# Editing an antibody Fv against RelA

A mostly helical surface that mixes oily side chains with lysines and glutamates poses a chemical problem: a binder must cover the nonpolar parts without stranding charged groups away from water. Here that surface belongs to a segment of the bifunctional (p)ppGpp synthase/hydrolase RelA from candidate-phyla bacteria. All structures and binding effects below come from computational prediction, not from experiments.

Target: MGKDLRVIFVKLADRIHNLQTLHYHPEANKREKIALETMKIYVPIAKRLGLYQYQVALENACFKILYPEEFERII

Starting Fv: VH: EVKLVESGGGLVKLGGSLKLSCAASGFTFSNYAMSWVRQTPEKRLELVAAINSDGSSTYYPDTVKGLFTISRDNAKNTLYLQMSRLKSEDTALYYCTRDVFSRYPIYIMDYWGQGTSVTVSS VL: DIVLTQSTSSLSASLGDRVTITCRASQDIYIFLSWYQQRPDGTVKLLIYYADTLESGVPSRFSGSGSGTDYSLTITNLEQEDIATYFCQQQRPRSPPTFGGGTKLEIK

A model of the two together, with the target as the first chain:
């Protein structure tokens, strides 16, 4: 059986918060690993559920980490 | 279901111009970055243009920069490629593609149209 | 630009076989590699992105692996519908995206 939607919302919010605080960690490979996990797992969940605010927040945080020069040029 | 339908291809003379269209349906078009990818007669694939979801930023490889113009009309759910000063090497099947990433292209194309054929003749 | 080389341009296999298609990059692309399937009618589908992540709706008999410069696509239990040309594509940040030359898979 699928999980309670409330649990999914909490997990997405926790992931967004974790990504927003990653800039305090100096190890780039750890930041990239978490960003890739988010793009592979959490973003597709937000897309499937139609949670566009969560999708955009996750994507922006990952884009900043994985594509920093592209991020600064666009934003 | 996501659907991308290209049109506007055809036979065109060297130095001519052609405008391709891509009609999008089955998703919120204005949320997604889009690209044009062409396949040459030798079956090689190459990106020729990309555009942000709101149309504010574009990308072109050097081979077509200044010759091709990508644009979009989000009210009509349509992507465009204006091609100018066409050369024989522009002969290809042109695909409309959607990026997996909303708002900005990261060049992972999760949906492709059927393609529209462009033939540049002397 | 980063050149992707698919050293095998064509290969034949039998139904039910396991095949591996390779892709080599001219420089490190970390894991920023995708695989596409182009069927004979010209339809193109994304199979795998970030080297090993299956796109939604793709059968689990497809898998990807690799890092750095060497990548592969593995197809198990080959089915008739797997007749296609397979392209790798890199989208490493700060580099123009490029495609491999393709590998045509035929079932004998």
């Amino acid at each position: 059986m699928g999980k309670d939607l409330r649990v999914i919302f909490v997990k997405l919010a926790d992931r967004i918060h974790n990504l927003q605080t990653l800039h305090y960690h100096p190890e780039a490979n750890k930041r990239e690993k978490i960003a890739l996990e988010t793009m592979k797992i959490y973003v597709p969940i937000a897309k499937r559920l139609g949670l566009y605010q969560y999708q955009v927040a996750l994507e922006n945080a990952c884009f900043k980490i994985l594509y920093p020069e592209e991020f600064e040029r666009i934003i | 279901e996501v659907k991308l339908v290209e049109s506007g291809g055809g036979l065109v003379k060297l130095g001519g111009s052609l405008k391709l269209s891509c009609a999008a349906s089955g998703f919120t078009f204005s949320n997604y970055a889009m690209s044009w990818v062409r396949q040459t007669p030798e079956k090689r694939l190459e990106l020729v243009a990309a555009i942000n979801s709101d149309g504010s930023s574009t990308y072109y490889p050097d081979t077509v920069k200044g010759l091709f113009t990508i644009s979009r009309d989000n009210a009509k759910n349509t992507l465009y490629l204006q091609m100018s000063r066409l050369k024989s090497e522009d002969t290809a099947l042109y695909y409309c593609t959607r990026d997996v990433f909303s708002r900005y292209p990261i060049y992972i194309m999760d949906y492709w149209g059927q393609g529209t054929s462009v033939t540049v003749s002397s | 630009d980063i050149v992707l080389t698919q050293s095998t341009s064509s290969l034949s296999a039998s139904l039910g076989d396991r095949v591996t298609i390779t892709c080599r990059a001219s420089q490190d692309i970390y894991i920023f590699l995708s695989w596409y399937q182009q069927r004979p009618d010209g339809t193109v589908k994304l199979l795998i992105y970030y080297a090993d992540t299956l796109e939604s709706g793709v059968p689990s008999r497809f898998s990807g692996s690799g890092s750095g410069t060497d990548y592969s696509l593995t197809i198990t239990n080959l089915e008739q519908e797997d007749i296609a040309t397979y392209f790798c594509q890199q989208q490493r940040p700060r580099s123009p995206p490029t495609f491999g030359g393709g590998t045509k898979l035929e079932i004998k």

Numbering runs sequentially along each chain. Antibody residues carry VH or VL, and unprefixed residues are the target's. Each design is built on the best design so far and compared with it.

## Design 1: VL Y50→W and VL R94→K

Predicted affinity is far lower. VL Y50 in CDR-L2 lies against L36, M39 and K40 and hydrogen-bonds to Y67, while VL R94 in CDR-L3 forms a salt bridge with E69. The variant has no reliable placement. Tryptophan's bulk and missing hydroxyl may be responsible, but the edits cannot be separated.

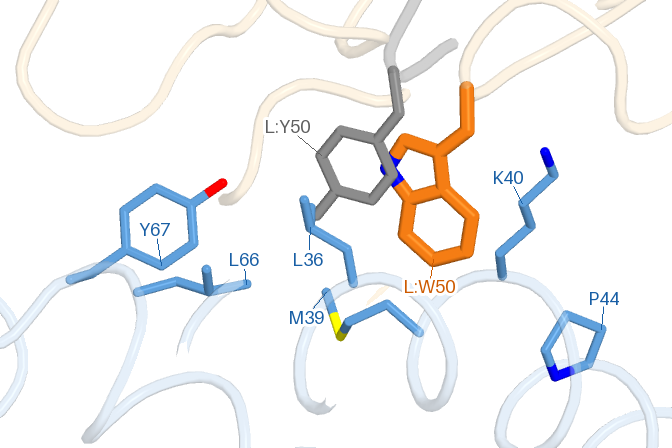
VL Y50→W near L36, M39, K40 and Y67, with the old side chain gray, the new one orange and target residues blue. Here and below, any dashes link polar atoms that lie close in one sampled model; the text follows the consensus of the predictions, so the two can differ.

## Design 2: VH S102→D and VL D52→Y

This pair is predicted to weaken binding greatly, leaving the docking uncertain. VH S102 in CDR-H3 hydrogen-bonds to E59 through both backbone and side chain, so aspartate would plausibly face a like charge. The CDR-L2 tyrosine also removes a salt bridge with K40.

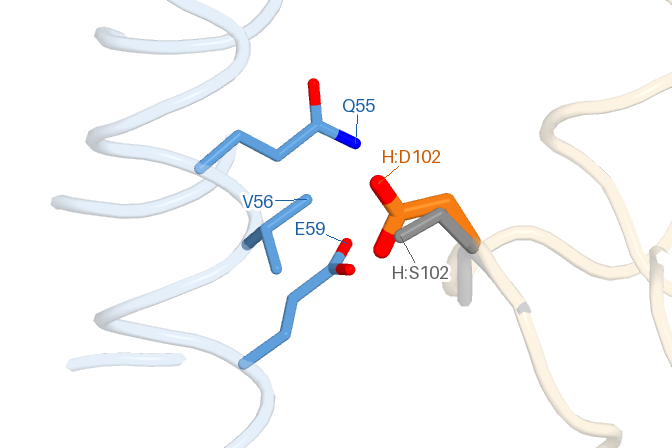
VH S102→D overlaid on the earlier pose, beside Q55, V56 and E59.

## Design 3: VH V100→I and VL R94→G

The result is a better predicted binder, and both edits carry forward. VH I100 keeps valine's backbone hydrogen bond to K47. VL G94 only grazes E69, giving up arginine's salt bridge and its backbone bond to E70. These contacts do not explain the gain, though glycine may let the loop relax.

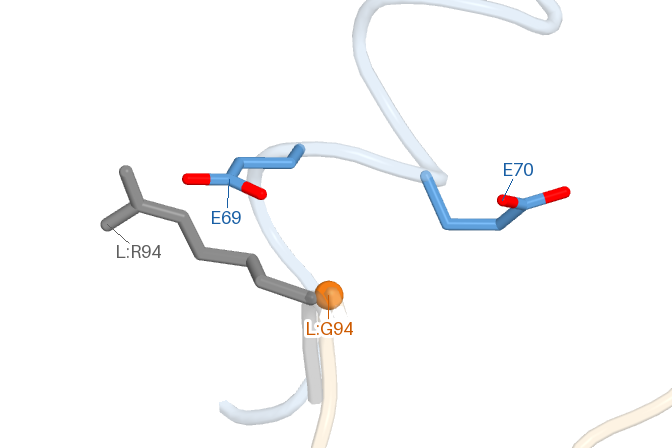
VL R94→G beside E69 and E70.

## Design 4: VH F101→Y

Predicted affinity decreases sharply. VH F101 in CDR-H3 nestles against M39, E59 and F63, whereas the tyrosine variant finds no dependable pose. The added hydroxyl may be hard to accommodate in this largely nonpolar spot.

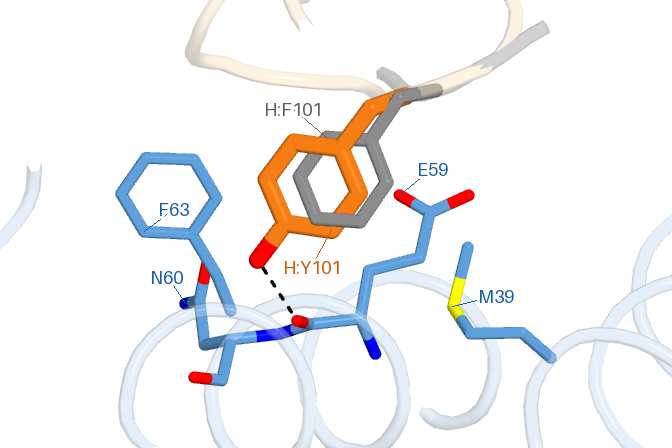
VH F101→Y among M39, E59, N60 and F63.

## Design 5: VH R103→T and VL T53→V

Together these are predicted to be harmful. VH R103 lies along V56 and hydrogen-bonds to N60, but the shorter threonine merely brushes these residues and E59. VL V53 rests on K40 just as threonine does, so lost reach in CDR-H3 is the likelier cause.

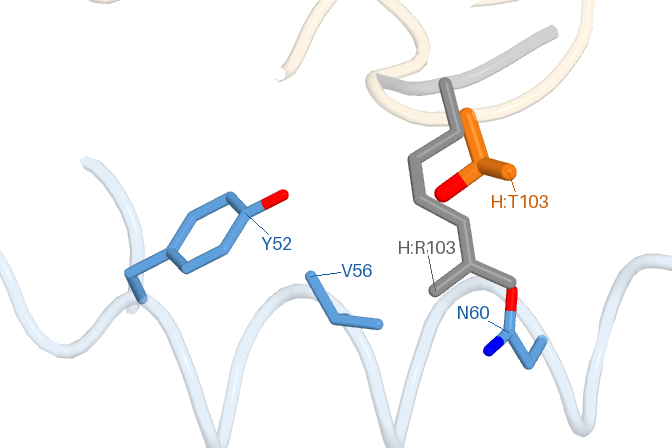
VH R103→T near Y52, V56 and N60.

## Design 6: VH Y32→L and VH I106→Q

This is a much poorer predicted binder, with no trustworthy pose. Leucine cannot make the hydrogen bond from VH Y32 in CDR-H1 to Q55. Glutamine brings a polar amide to where VH I106 meets the rings of F63 and Y67. Either could be costly.

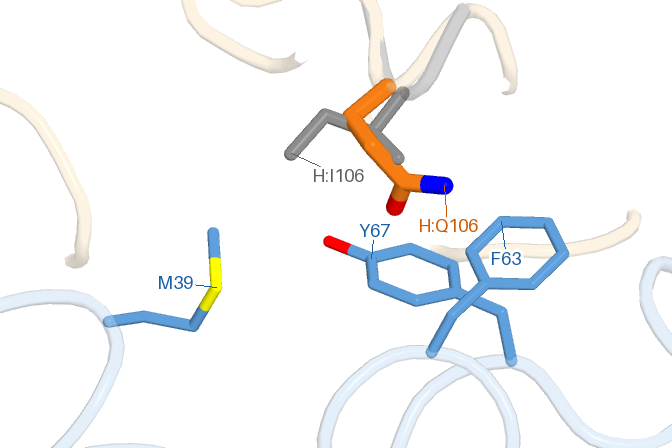
VH I106→Q overlaid on the earlier pose, near M39, F63 and Y67.

## Design 7: VL D52→G and VL P93→T

Predicted affinity increases, making this the best design so far. VL G52 abandons the K40 salt bridge and has no lasting target contact. VL T93 keeps proline's contact with Y67, adds P68, and hydrogen-bonds to E70 and the E69 backbone. VL F32 also settles against L66 and Y67. Threonine's hydrogen-bonding ability offers a plausible explanation, although glycine may contribute.

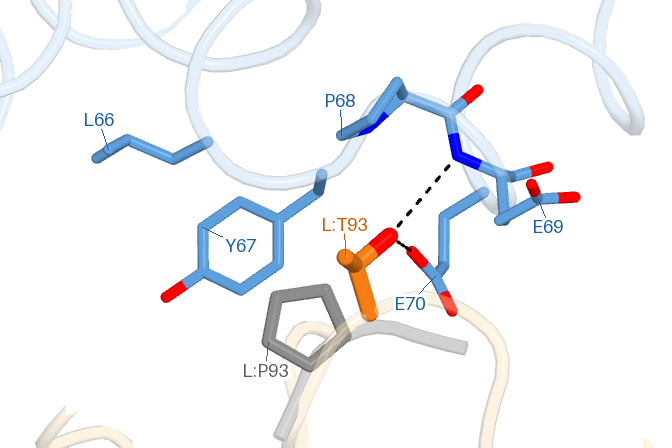
VL P93→T beside target residues L66 through E70.

## Design 8: VH N31→D and VL T93→P

These edits are predicted to be very harmful, and the complex loses its defined arrangement. Proline cannot donate the hydrogen bonds available to VL T93, while aspartate adds charge where VH N31 touches Y52. Earlier designs dock with this proline, so its return may not be the whole explanation.

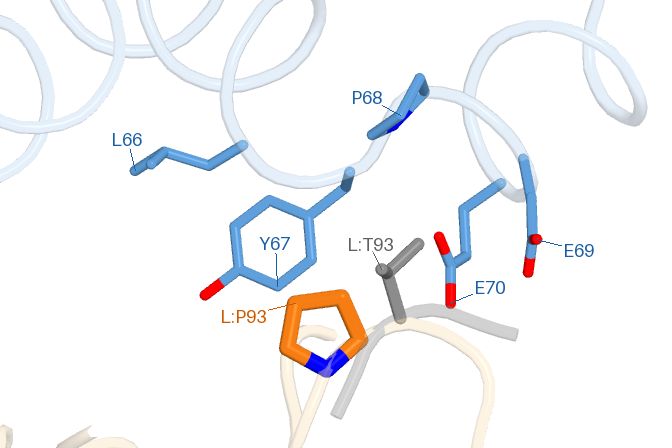
VL T93→P beside target residues L66 through E70.

## Design 9: VH F101→V and VH I106→R

Predicted affinity falls steeply, and no convincing pose emerges. Both original residues press against F63. Valine probably leaves a gap beside M39, and arginine would bring charge to the aromatic F63–Y67 surface.

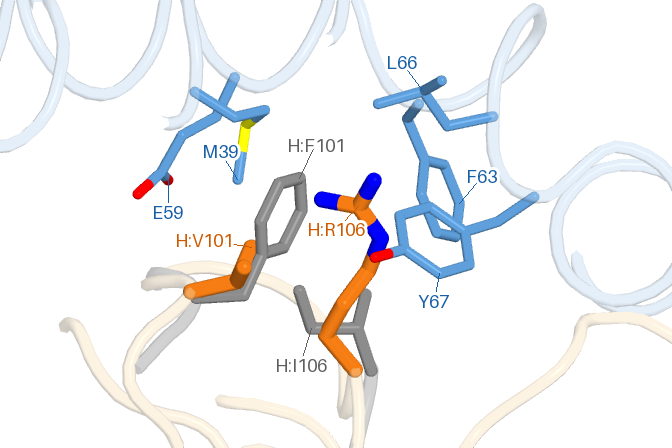
VH F101→V and VH I106→R overlaid on the earlier pose, near M39, E59, F63 and Y67.

## Design 10: VL I31→D and VL T93→V

The pair is predicted to weaken binding severely, with the placement unresolved. VL I31 in CDR-L1 makes a nonpolar contact with L36, an unlikely partner for aspartate. Valine mimics the shape of VL T93 but lacks its hydroxyl for bonding around E69 and E70. Their separate effects are unknown.

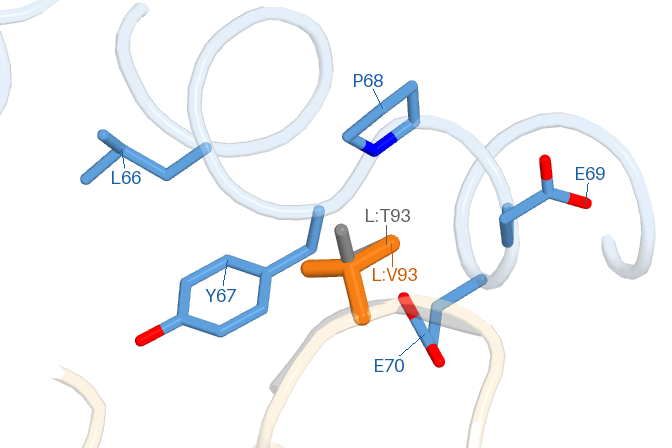
VL T93→V overlaid on the earlier pose, beside L66 through E70.

## Design 11: VH D110→E

Predicted affinity is higher, and the edit is kept. Both acids at this CDR-H3 position form a salt bridge with K47. Glutamate's extra methylene may let the charges meet more comfortably.

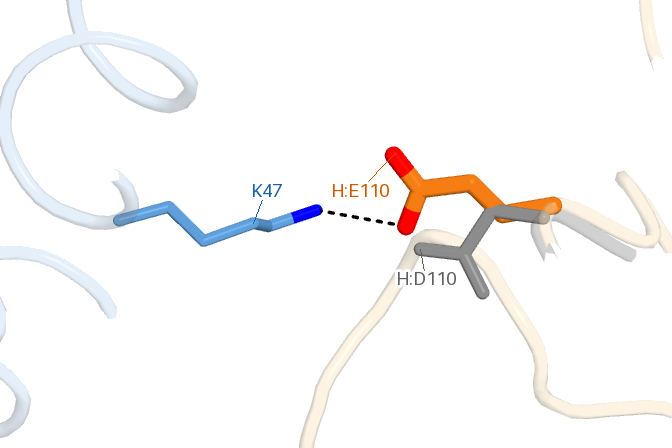
VH D110→E beside K47.

## Design 12: VL T93→Y

Tyrosine gives a poorer predicted binder. It lies against F63, Y67 and E70 but loses threonine's hydrogen bonds. Elsewhere, VL Y30 gains contact with E32 and VH Y104 takes over from VH R103 in bonding to N60. VH Y104 also leaves I74, and VH I106 leaves Y67. The large ring seems to shift the wider interface.

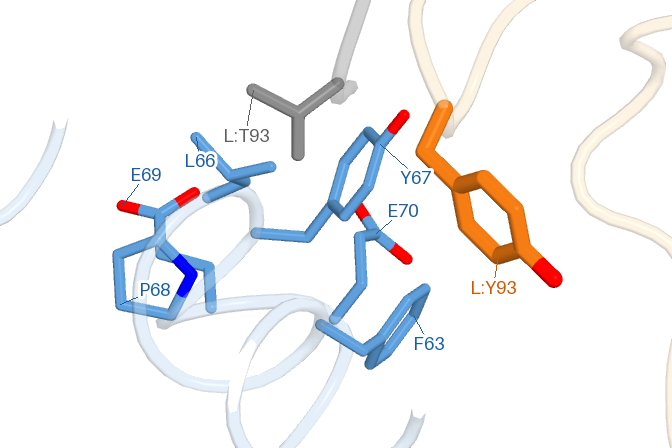
VL T93→Y near F63, Y67, E69 and E70.

## Design 13: VH I100→V

This reversion is predicted to be harmless but no improvement, so isoleucine stays. The backbone bond to K47 persists, although VH R103 loses its bond to N60. That hints that VL G94 drove the gain in design 3, though the background has since changed.

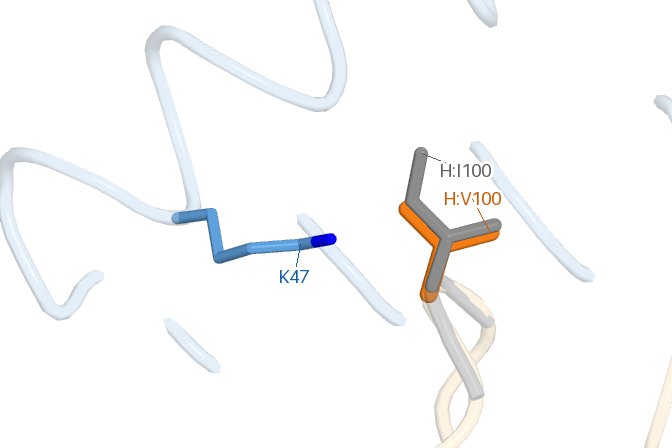
VH I100→V beside K47.

## Design 14: VL Y50→E

Predicted affinity is much lower, and the model cannot settle on a pose. Glutamate might seem a partner for K40, but it removes the ring covering L36 and M39 and the hydroxyl bonded to Y67. Shape and nonpolar contact appear to outweigh charge here.

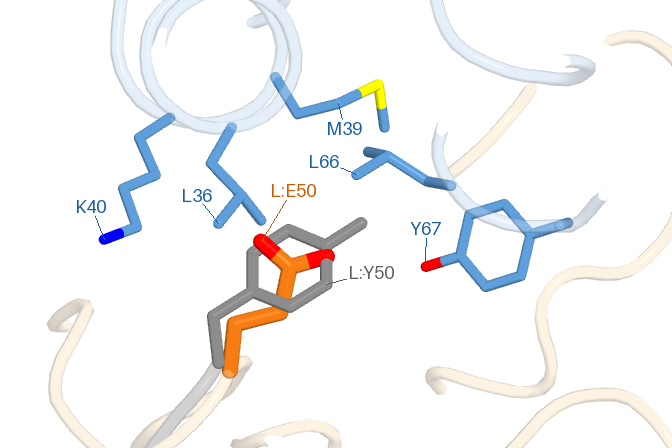
VL Y50→E overlaid on the earlier pose, near L36, M39, K40 and Y67.

## Design 15: VH I100→T

Predicted affinity is essentially unchanged, and isoleucine again stays. Threonine keeps the backbone bond to K47 and adds a side-chain bond. The new bond may simply replace one to water.

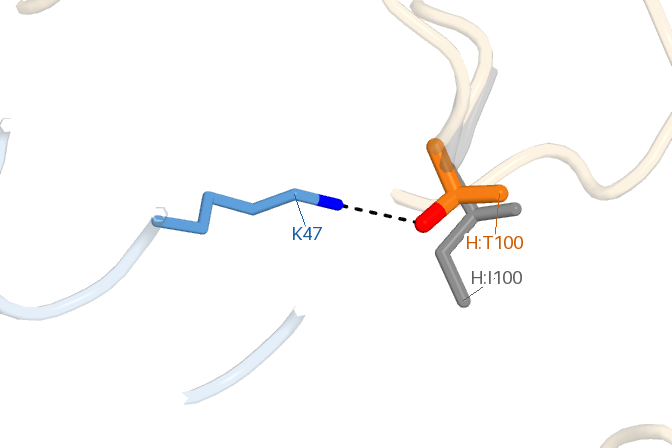
VH I100→T beside K47.

## Design 16: VH F101→Y

On the current background, this edit is predicted to weaken binding, though less drastically than in design 4. Tyrosine now docks against M39, E59 and F63 and hydrogen-bonds to the E59 backbone. That bond apparently does not repay the cost of accommodating the hydroxyl.

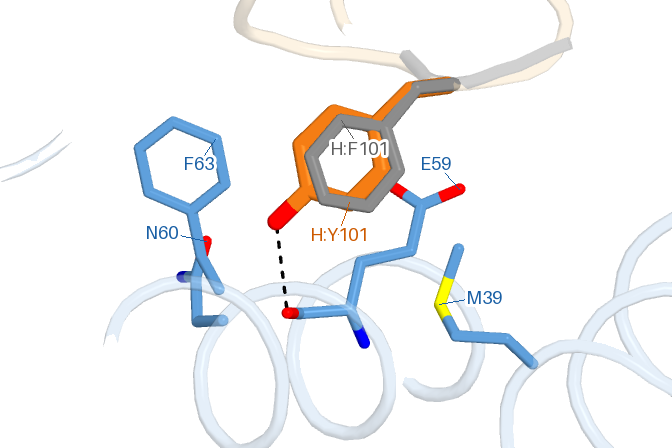
VH F101→Y among M39, E59, N60 and F63.

## Design 17: VH F101→Y and VL T53→D

The combination is a far poorer predicted binder, lacking a credible pose. Since tyrosine alone still docks in design 16, aspartate appears to add harm on this background. VL T53 rests against K40, perhaps along its hydrocarbon stem, where a carboxylate would fit badly.

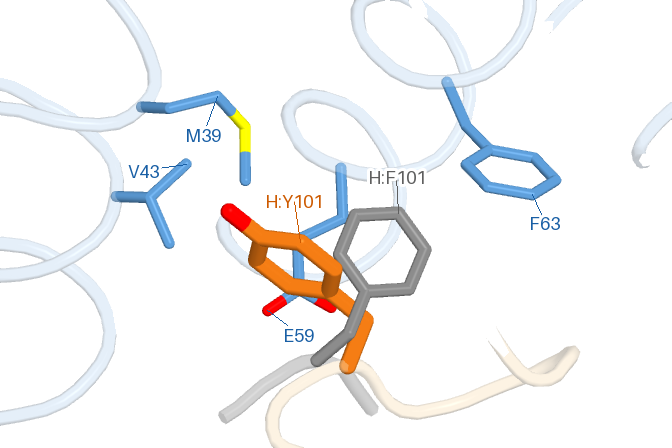
VH F101→Y among M39, V43, E59 and F63.

## The best design overall

Design 11 is a far better predicted binder than the start, with a confidently modelled interface. It carries VH V100→I, VH D110→E, VL D52→G, VL P93→T and VL R94→G.

Final Fv: VH: EVKLVESGGGLVKLGGSLKLSCAASGFTFSNYAMSWVRQTPEKRLELVAAINSDGSSTYYPDTVKGLFTISRDNAKNTLYLQMSRLKSEDTALYYCTRDIFSRYPIYIMEYWGQGTSVTVSS VL: DIVLTQSTSSLSASLGDRVTITCRASQDIYIFLSWYQQRPDGTVKLLIYYAGTLESGVPSRFSGSGSGTDYSLTITNLEQEDIATYFCQQQRTGSPPTFGGGTKLEIK

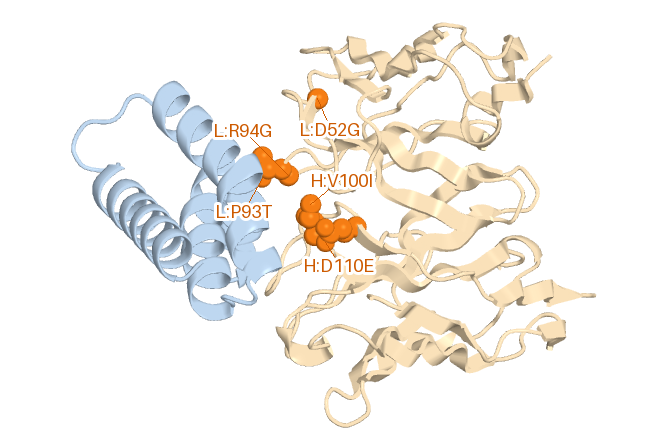
The final complex, with the target pale blue, the binder pale orange and side chains that differ from the start as orange spheres.

## What this target wants

The predictions favor nonpolar cover over L36, M39, F63 and Y67. Single edits support phenylalanine at VH 101 and tyrosine at VL 50 most clearly. VH Y104, VH I106, VL I31 and VL F32 extend that cover, but none is tested alone.

Around this core, the models favor well-placed polar groups: glutamate at VH 110 for K47, and a small hydroxyl-bearing threonine at VL 93 for E69 and E70. VH S102, VH R103 and VH Y32 supply hydrogen bonds to E59, N60 and Q55. VH 100 binds through its backbone and accepts valine, isoleucine or threonine, while VL 52 and VL 94 can give up their salt bridges for glycine.

The predictions argue against charge on the nonpolar patch, a hydroxyl on the VH 101 ring and a bulky ring at VL 93. They also discourage adding acids at VL 50 or VL 53 merely because K40 is near.